# Side-chain choices in a minibinder against ribosomal RNA large subunit methyltransferase H

Target, the methyltransferase from Cyanophyceae: MAQSFPKVKIIAVGKVKKSWLKEGIALYAKRLPEIEMVEIKDSNKENEADKLLSLISAQDRLVVMAEYGKAYDSIAFANWLGREAFGTLVLFIGGPEGIGDRLRSHQSISLSAMTFPHEIARLVLLEQLYRAKTILNNGSYHK

Starting design, a 63-residue minibinder: MTPEEAVEVLYEVYESDDESDKEDKEILRKAIEAFEDSDDPQLLRALKEMYNEIDEHEKLRAQ

The predicted pose of the binder on its target:
């Protein structure tokens, strides 16, 4: 029996400006009913961290998307998600200033060693989550 | 192409004005070819995904 793809809350800083990016994110969101997306207003990294923490509960598992985080290939990421299938996983994408200092003690995952536009990071994360879902469901998308 | 140059491409395409989809796709196509053998598979995937989403956007606008 394939493992279930977990419930995920993506909390991301800022508005997406480009039409093609909004549409791409929307298409992935349709494929991923397990995912709730929450947008917080950009400000500074410490205010963003405060807002993030106000939106999660003590039972949530917060993971920060940051260049200094652990890198996974697609198979490893799917396995990590499958092992973490219970409860709500919260994935945070910071704004232009990056990740507030008080969040650095949390677990982190890297989308790339290079910092790219945080709105593009949202699309990349969604693509990786969809890929992980197909891997866990023994689908062919990854190949 | 260097990872720094590939990131510059991502920023250039993201920050471009509307109605540049064909130009943005060509820039991305060239960057993908130049970056194909890199040791940064996640950055390569980001370039490819941007290309695909711009291509899909064009198709939706044609409807």
């Amino acid at each position: 029996m394939a493992q279930s793809f977990p419930k995920v809350k993506i909390i991301a800083v800022g508005k997406v400006k480009k039409s093609w990016l909004k549409e791409g994110i929307a298409l992935y969101a349709k494929r991923l009913p397990e995912i709730e997306m929450v947008e917080i207003k950009d400000s500074n990294k410490e205010n963003e961290a405060d807002k993030l923490l106000s939106l999660i509960s003590a039972q949530d598992r917060l993971v920060v998307m940051a260049e200094y985080g652990k890198a996974y290939d697609s198979i490893a990421f799917a396995n990590w998600l499958g092992r973490e299938a219970f409860g709500t996983l919260v994935l945070f994408i910071g704004g232009p200033e990056g990740i507030g200092d008080r969040l650095r003690s949390h677990q982190s995952i890297s989308l790339s060693a290079m910092t790219f536009p945080h709105e593009i990071a949202r699309l990349v994360l969604l693509e990786q989550l969809y890929r992980a879902k197909t891997i866990l469901n023994n689908g062919s998308y990854h190949k | 192409m260097t990872p720094e140059e590939a990131v510059e491409v991502l920023y250039e395409v993201y920050e471009s004005d509307d109605e540049s989809d064909k130009e943005d796709k060509e820039i991305l196509r060239k960057a993908i070819e130049a970056f194909e053998d890199s040791d940064d598979p996640q950055l390569l995937r980001a370039l490819k995904e941007m290309y695909n989403e711009i291509d899909e956007h064009e198709k939706l606008r044609a409807q």

The site on the target has a largely nonpolar middle, formed by a loop carrying M114, F116 and P117, a helix carrying I120, L123 and V124, and W20 on another helix. Polar target residues such as K18, S19, E23, S112 and E127 border it. The binder lays helix 1 along the loop and runs helix 3 across the target's helices.

All structures and outcomes here are computed predictions, and none comes from an experiment. Each variant is made from, and compared with, the working design, meaning the highest-ranked sequence up to that point. Swaps are always in the binder.

## Helix 3 beside target W20 and L123

The swap E53→T ranks higher than the start and becomes the working design. Glutamate lies against target W20, G24 and L123, while threonine keeps W20 and L123. Elsewhere, binder Q42 loses a hydrogen bond to the backbone of target Y72. Taking a charged group out of water is costly unless it finds a partner, so a short, neutral side chain probably suits these nonpolar neighbors better.

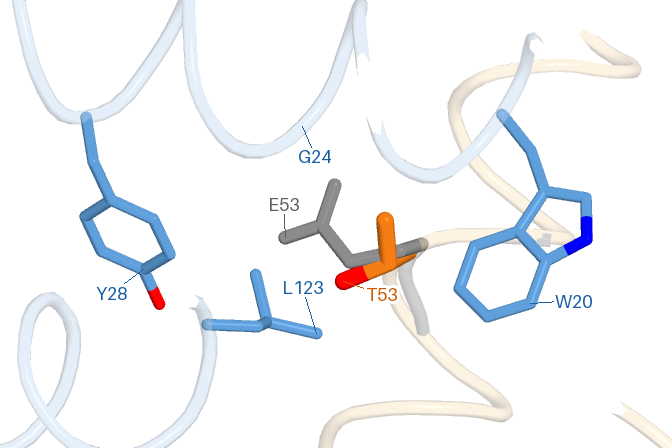
E53→T, with the old side chain in gray, the new one in orange, and target W20, G24, Y28 and L123 in blue. Each close-up shows one of several predicted models, with close polar atoms joined by dashes; the text counts only contacts that most of the models share.

At the same position, T53→I scores below the working design, so threonine stays. Isoleucine touches target W20 and L123 and also reaches G24, and binder E49 no longer sits close to the like charge of target E127. Neither change obviously explains a loss. Since threonine outranks both glutamate and isoleucine, small size may matter more here than added hydrophobic surface.

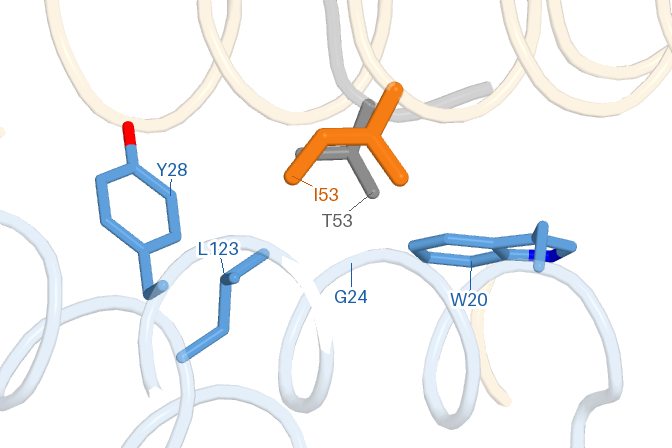
T53→I beside target W20, G24, Y28 and L123.

## Helix 1 at target F116

With L10→F, predicted binding is sharply reduced, and the swap is dropped. Leucine rests against target F116, but the variant cannot be placed on the target with confidence, so there are no new contacts to interpret. One possibility is that the rigid ring is too large for the space under helix 1.

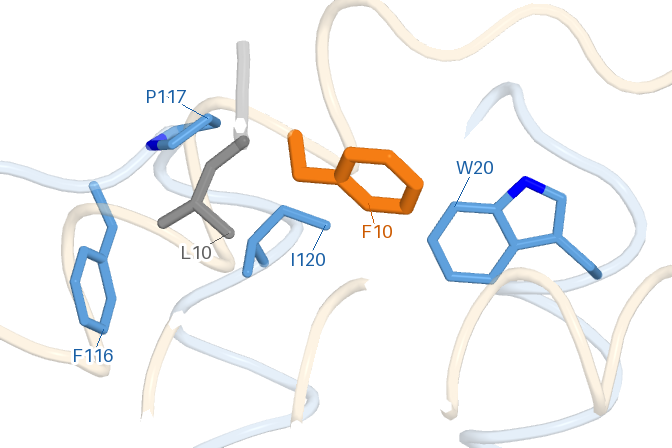
L10→F, with the variant laid onto the earlier design's pose, near target W20, F116, P117 and I120.

## Helix 3 across the target's helices

H57→V is expected to enhance affinity and is carried forward. Histidine touches target S19, W20 and E23 and hydrogen-bonds to E23. Valine gives up that bond and the S19 contact but stays against W20 and E23. Nearby, binder E56 gains contact with target L27 and a salt bridge with target R31, while binder R61 hydrogen-bonds to target S19. The benefit may come from these neighbors as much as from valine itself.

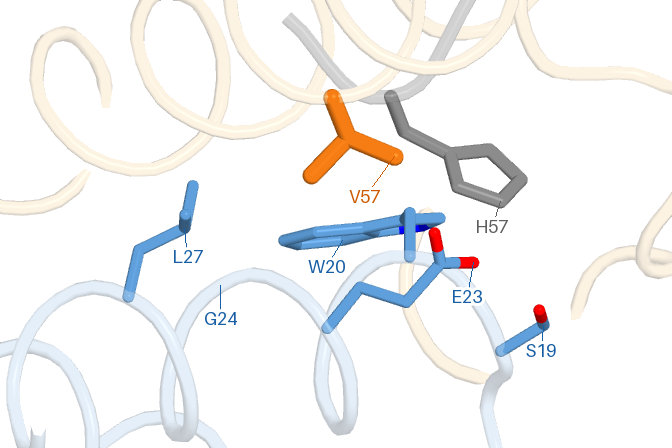
H57→V among target S19, W20, E23, G24 and L27.

Made together, A46→I and E49→V score above the working design, and both are kept. Alanine only grazes target V124, whereas isoleucine reaches both V124 and F116. At binder position 49, valine retains target L123 and E127 but loses glutamate's contact and hydrogen bond with target Y28. Binder D21 now meets target W20 and binder T53 meets target G24, while the bond from binder R61 to target S19 disappears.

Filling a nonpolar gap could help, as could removing a negative charge from beside target E127. Because the swaps arrive together, neither can be given the credit.

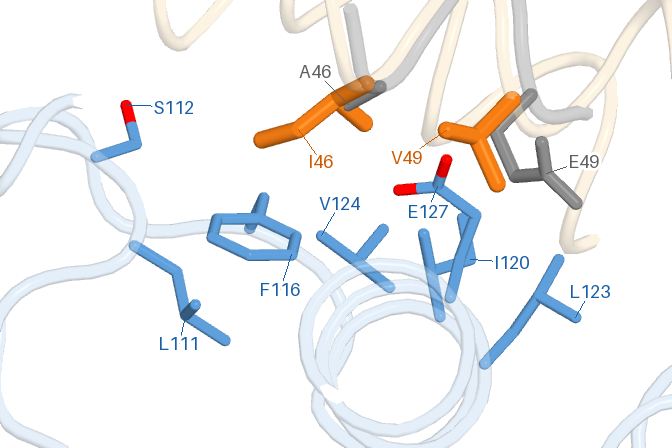
A46→I and E49→V facing target F116, I120, L123, V124 and E127.

## Helix 1 around target F116, P117 and I120

Predicted binding is improved by L10→I, which joins the working design. The side chain's contact shifts from target F116 to P117 and I120, and a salt bridge between binder D24 and target K18 is lost. Leucine and isoleucine have the same size but branch at different carbons. Taken with the phenylalanine result, this suggests that position 10 is sensitive to shape, and that being hydrophobic is not enough.

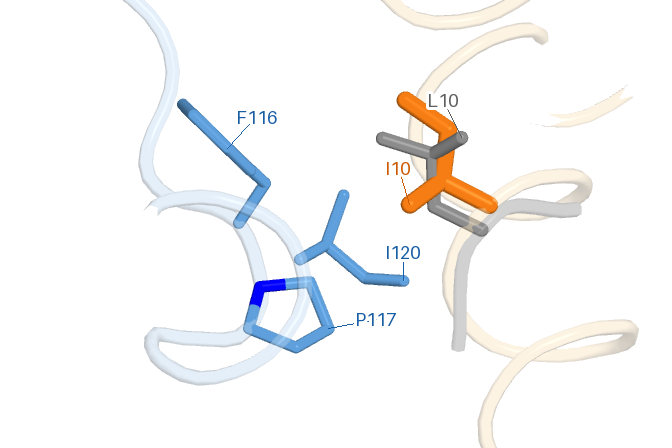
L10→I next to target F116, P117 and I120.

## The target loop from S110 to M114

Q42→I, in helix 3, ranks lower and is set aside. Glutamine hydrogen-bonds to the backbone of target S110 and lies against L111 and S112, of which isoleucine keeps only S112. Binder R45 also loses contact with target Q128, although binder L43 gains target M114 and binder D24 regains its salt bridge to target K18. Loops often leave backbone groups available for hydrogen bonding, which may be why a flexible amide does better here than a branched hydrocarbon.

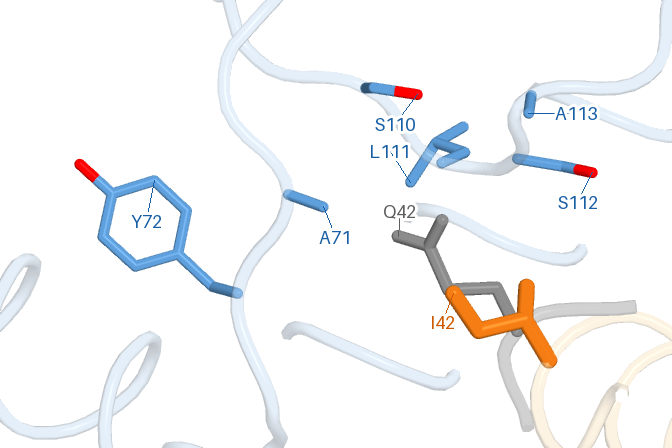
Q42→I near target Y72, S110, L111 and S112.

E4→W, in helix 1, leaves predicted binding essentially unchanged, and glutamate is retained. Either side chain touches target M114, and in the variant binder L43 does too. The large ring finds no further partner, which suggests that position 4 lies at the rim, where extra surface adds little.

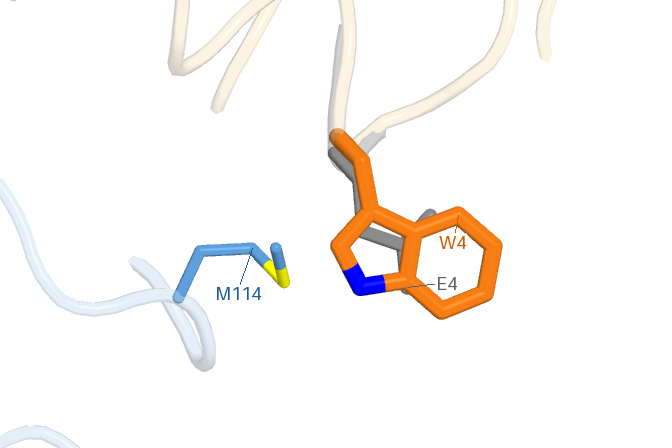
E4→W beside target M114.

## The surface from target K18 and W20 across to E127

The pair Y14→M and D21→I ranks about level with the working design and is not adopted. In helix 1, methionine keeps tyrosine's contacts with target L21, P117, E119 and I120 and adds K18, but loses the hydrogen bond to E119. In helix 2, isoleucine touches target W20 just as aspartate does. A backbone hydrogen bond between binder D17 and target K18 also goes. Both positions may be tolerant, or their effects may cancel.

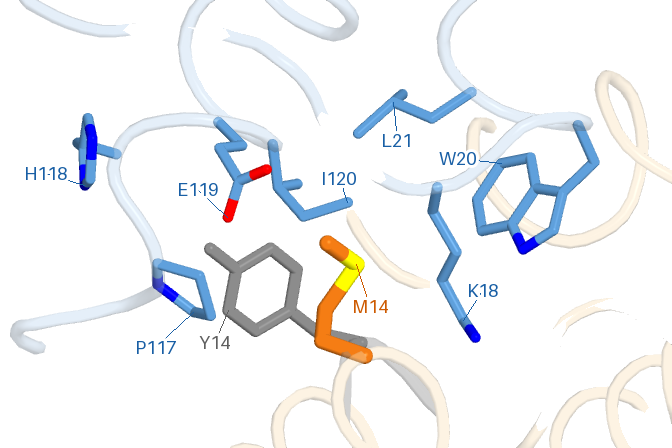
Y14→M among target K18, L21, P117, E119 and I120.

Combining D18→Y with V49→W is expected to reduce affinity greatly, so neither is kept. In the binder's loop, aspartate touches target S19 and hydrogen-bonds to its side chain and backbone. Tyrosine instead lies against target K17 and K18 and bonds to S19 through its own backbone. In helix 3, tryptophan keeps target L123 and E127, trades V124 for Y28, and hydrogen-bonds to the backbone of L123.

The changes spread along the binder. Its I10 shifts from target P117 to F116, its P3 leaves target M114, and its S16 loses a backbone bond to target K18, which gains binder S20 and D24 as partners. Bulky rings may be nudging the binder out of position, though the loss cannot be assigned to either swap alone.

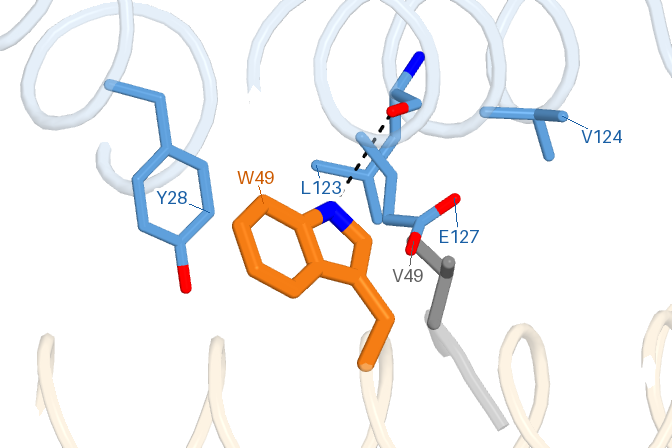
V49→W facing target Y28, L123, V124 and E127.

Y11→F together with Y14→S scores about the same as the working design, which keeps its tyrosines. Phenylalanine preserves the contacts of binder position 11 with target F116 and P117. Serine still touches target P117 and I120 but loses L21 and E119, hydrogen bond included, while binder D24 gains a salt bridge with target K18. Unless the changes offset one another, neither the hydroxyl at 11 nor the ring at 14 seems essential.

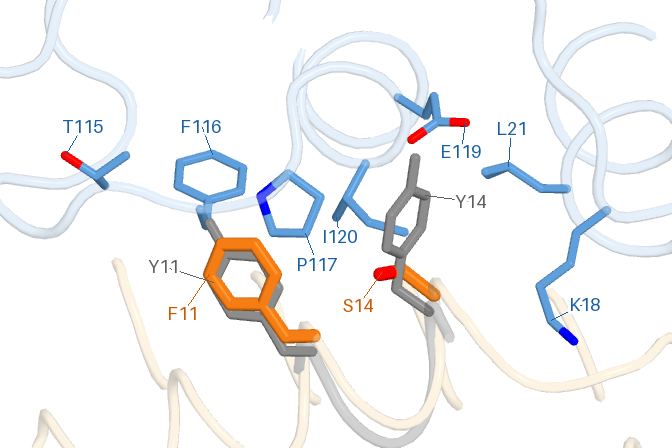
Y11→F and Y14→S near target L21, F116, P117, E119 and I120.

Predicted binding holds steady with I54→L in helix 3, and isoleucine stays. Both side chains rest on target W20. The same two isomers rank differently at binder position 10, so this contact appears less particular about branching.

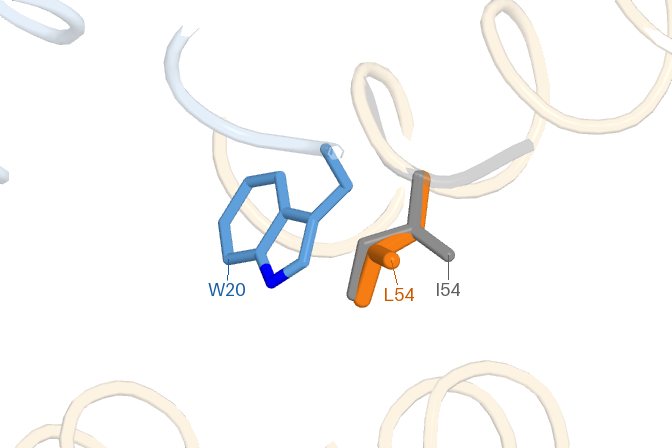
I54→L against target W20.

## The flanks at target S110 and E119

Q42→V scores below the working design and is discarded. Like isoleucine, valine keeps target S112 but loses L111 and the hydrogen bond to the S110 backbone. Target M114 gains binder L43 and loses binder P3, and binder R45 no longer rests against target Q128. The similar result from two branched nonpolar residues supports the inference that glutamine's reach and polarity are useful here.

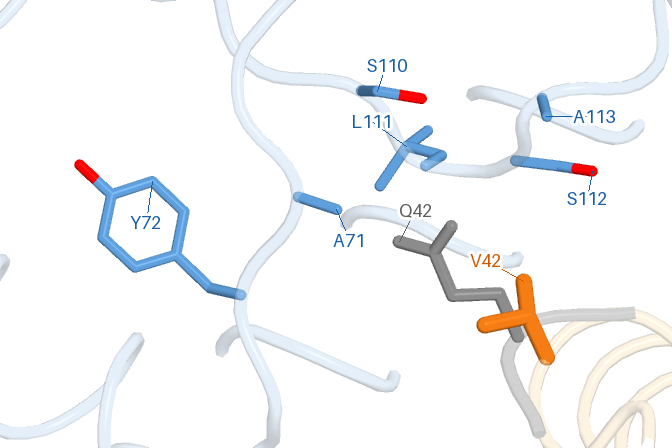
Q42→V near target Y72, S110, L111 and S112.

Y14→F makes no appreciable difference to the ranking, so the working design stands. The ring still touches target L21, P117, E119 and I120, but without the hydroxyl it cannot hydrogen-bond to E119. Binder R45 also loses its packing against target Q128. This swap isolates the hydroxyl and suggests that its bond is worth little, perhaps because water serves the glutamate equally well.

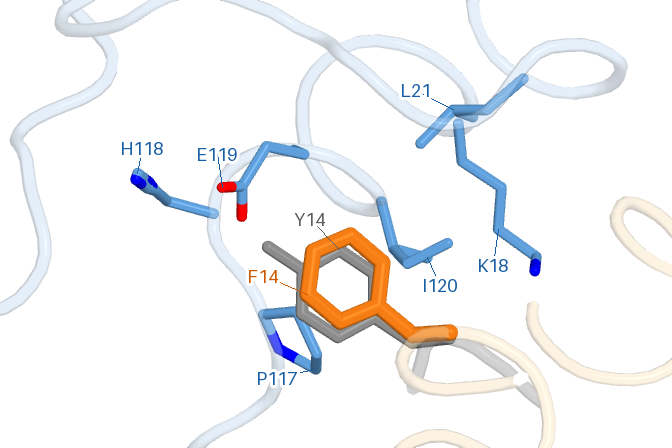
Y14→F among target L21, P117, E119 and I120.

## The patches at target W20 and M114

M50→Y, in helix 3, ranks far lower, and methionine remains. Methionine spans target W20 and I120, whereas tyrosine touches only I120. A flexible nonpolar chain can probably follow the space between these residues in a way that a rigid ring with a polar tip cannot.

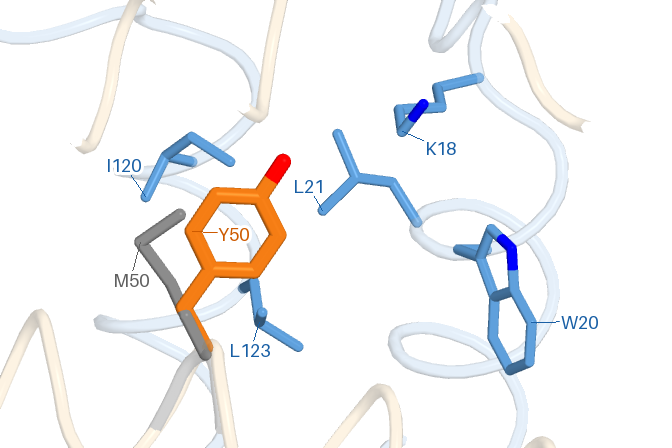
M50→Y near target W20, L21, I120 and L123.

With E4→K and D21→N, predicted binding is about unchanged, and neither is carried forward. Lysine only brushes target M114, which glutamate rests against, while asparagine preserves aspartate's contact with target W20. In the binder's loop, S16 and D17 lose hydrogen bonds to target K18, and binder D18 loses its bond to the backbone of target S19. As with the earlier swaps at 4 and 21, there is no sign that a negative charge is needed.

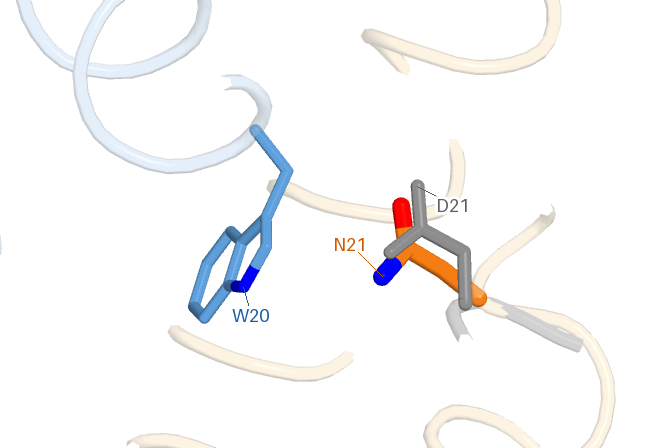
D21→N beside target W20.

L43→Y, in helix 3, is expected to reduce affinity and is not kept. Leucine makes only glancing contact with target S112 and M114. Tyrosine lies against both and hydrogen-bonds to the backbone of target A113 and M114. However, binder Q42 leaves target S110 and L111 for the backbone of A113, and binder P3 loses target M114. The ring's new contacts may cost more in displaced neighbors than they return.

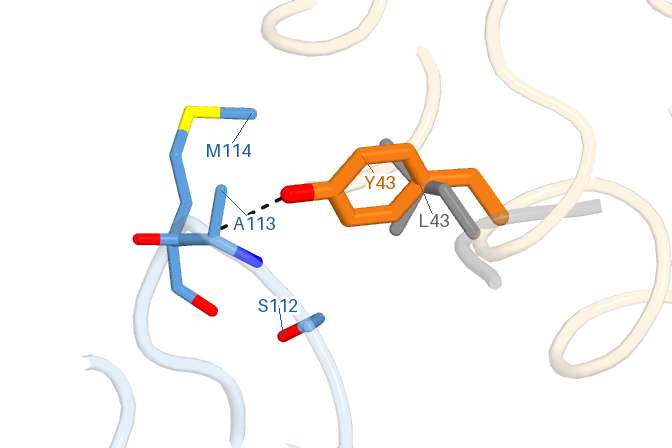
L43→Y next to target S112, A113 and M114.

## The whole interface

The best design carries L10→I, A46→I, E49→V, E53→T and H57→V. It ranks far higher than the start, and its interface is predicted with confidence.

Its sequence: MTPEEAVEVIYEVYESDDESDKEDKEILRKAIEAFEDSDDPQLLRILKVMYNTIDEVEKLRAQ

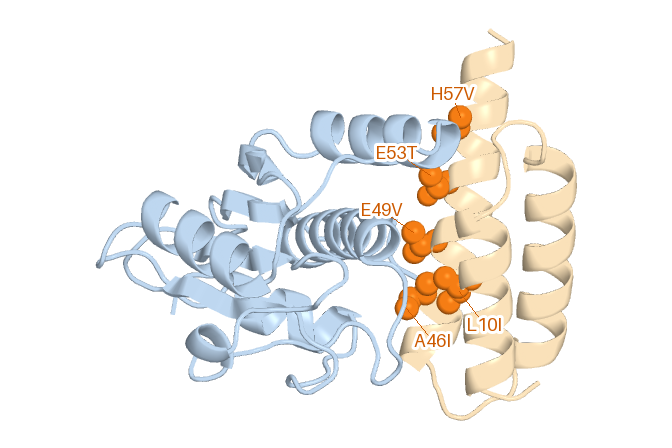
The whole final complex, with the target in pale blue, the binder in pale orange, and side chains that differ from the start as orange spheres.

The predictions favor a binder that covers the nonpolar middle of the site with uncharged side chains of modest size. That means isoleucine at 10 against target P117 and I120, flexible methionine at 50 between target W20 and I120, small threonine at 53, and valine at 57 beside target W20 and E23. Isoleucine at 46 and valine at 49 are favored as a pair, covering target F116, L123 and V124 without setting a like charge against E127. At the target's S110 loop, the preference is for polar glutamine at 42, with leucine rather than tyrosine beside it at 43.

Binder positions 4, 11, 14, 21 and 54 appear tolerant of the swaps tried, although 11 and 21 change only in pairs. The predictions argue most strongly against aromatic rings at 10 or 50 and against tyrosine at 18 combined with tryptophan at 49. They also disfavor glutamate or isoleucine at 53 and branched nonpolar side chains at 42.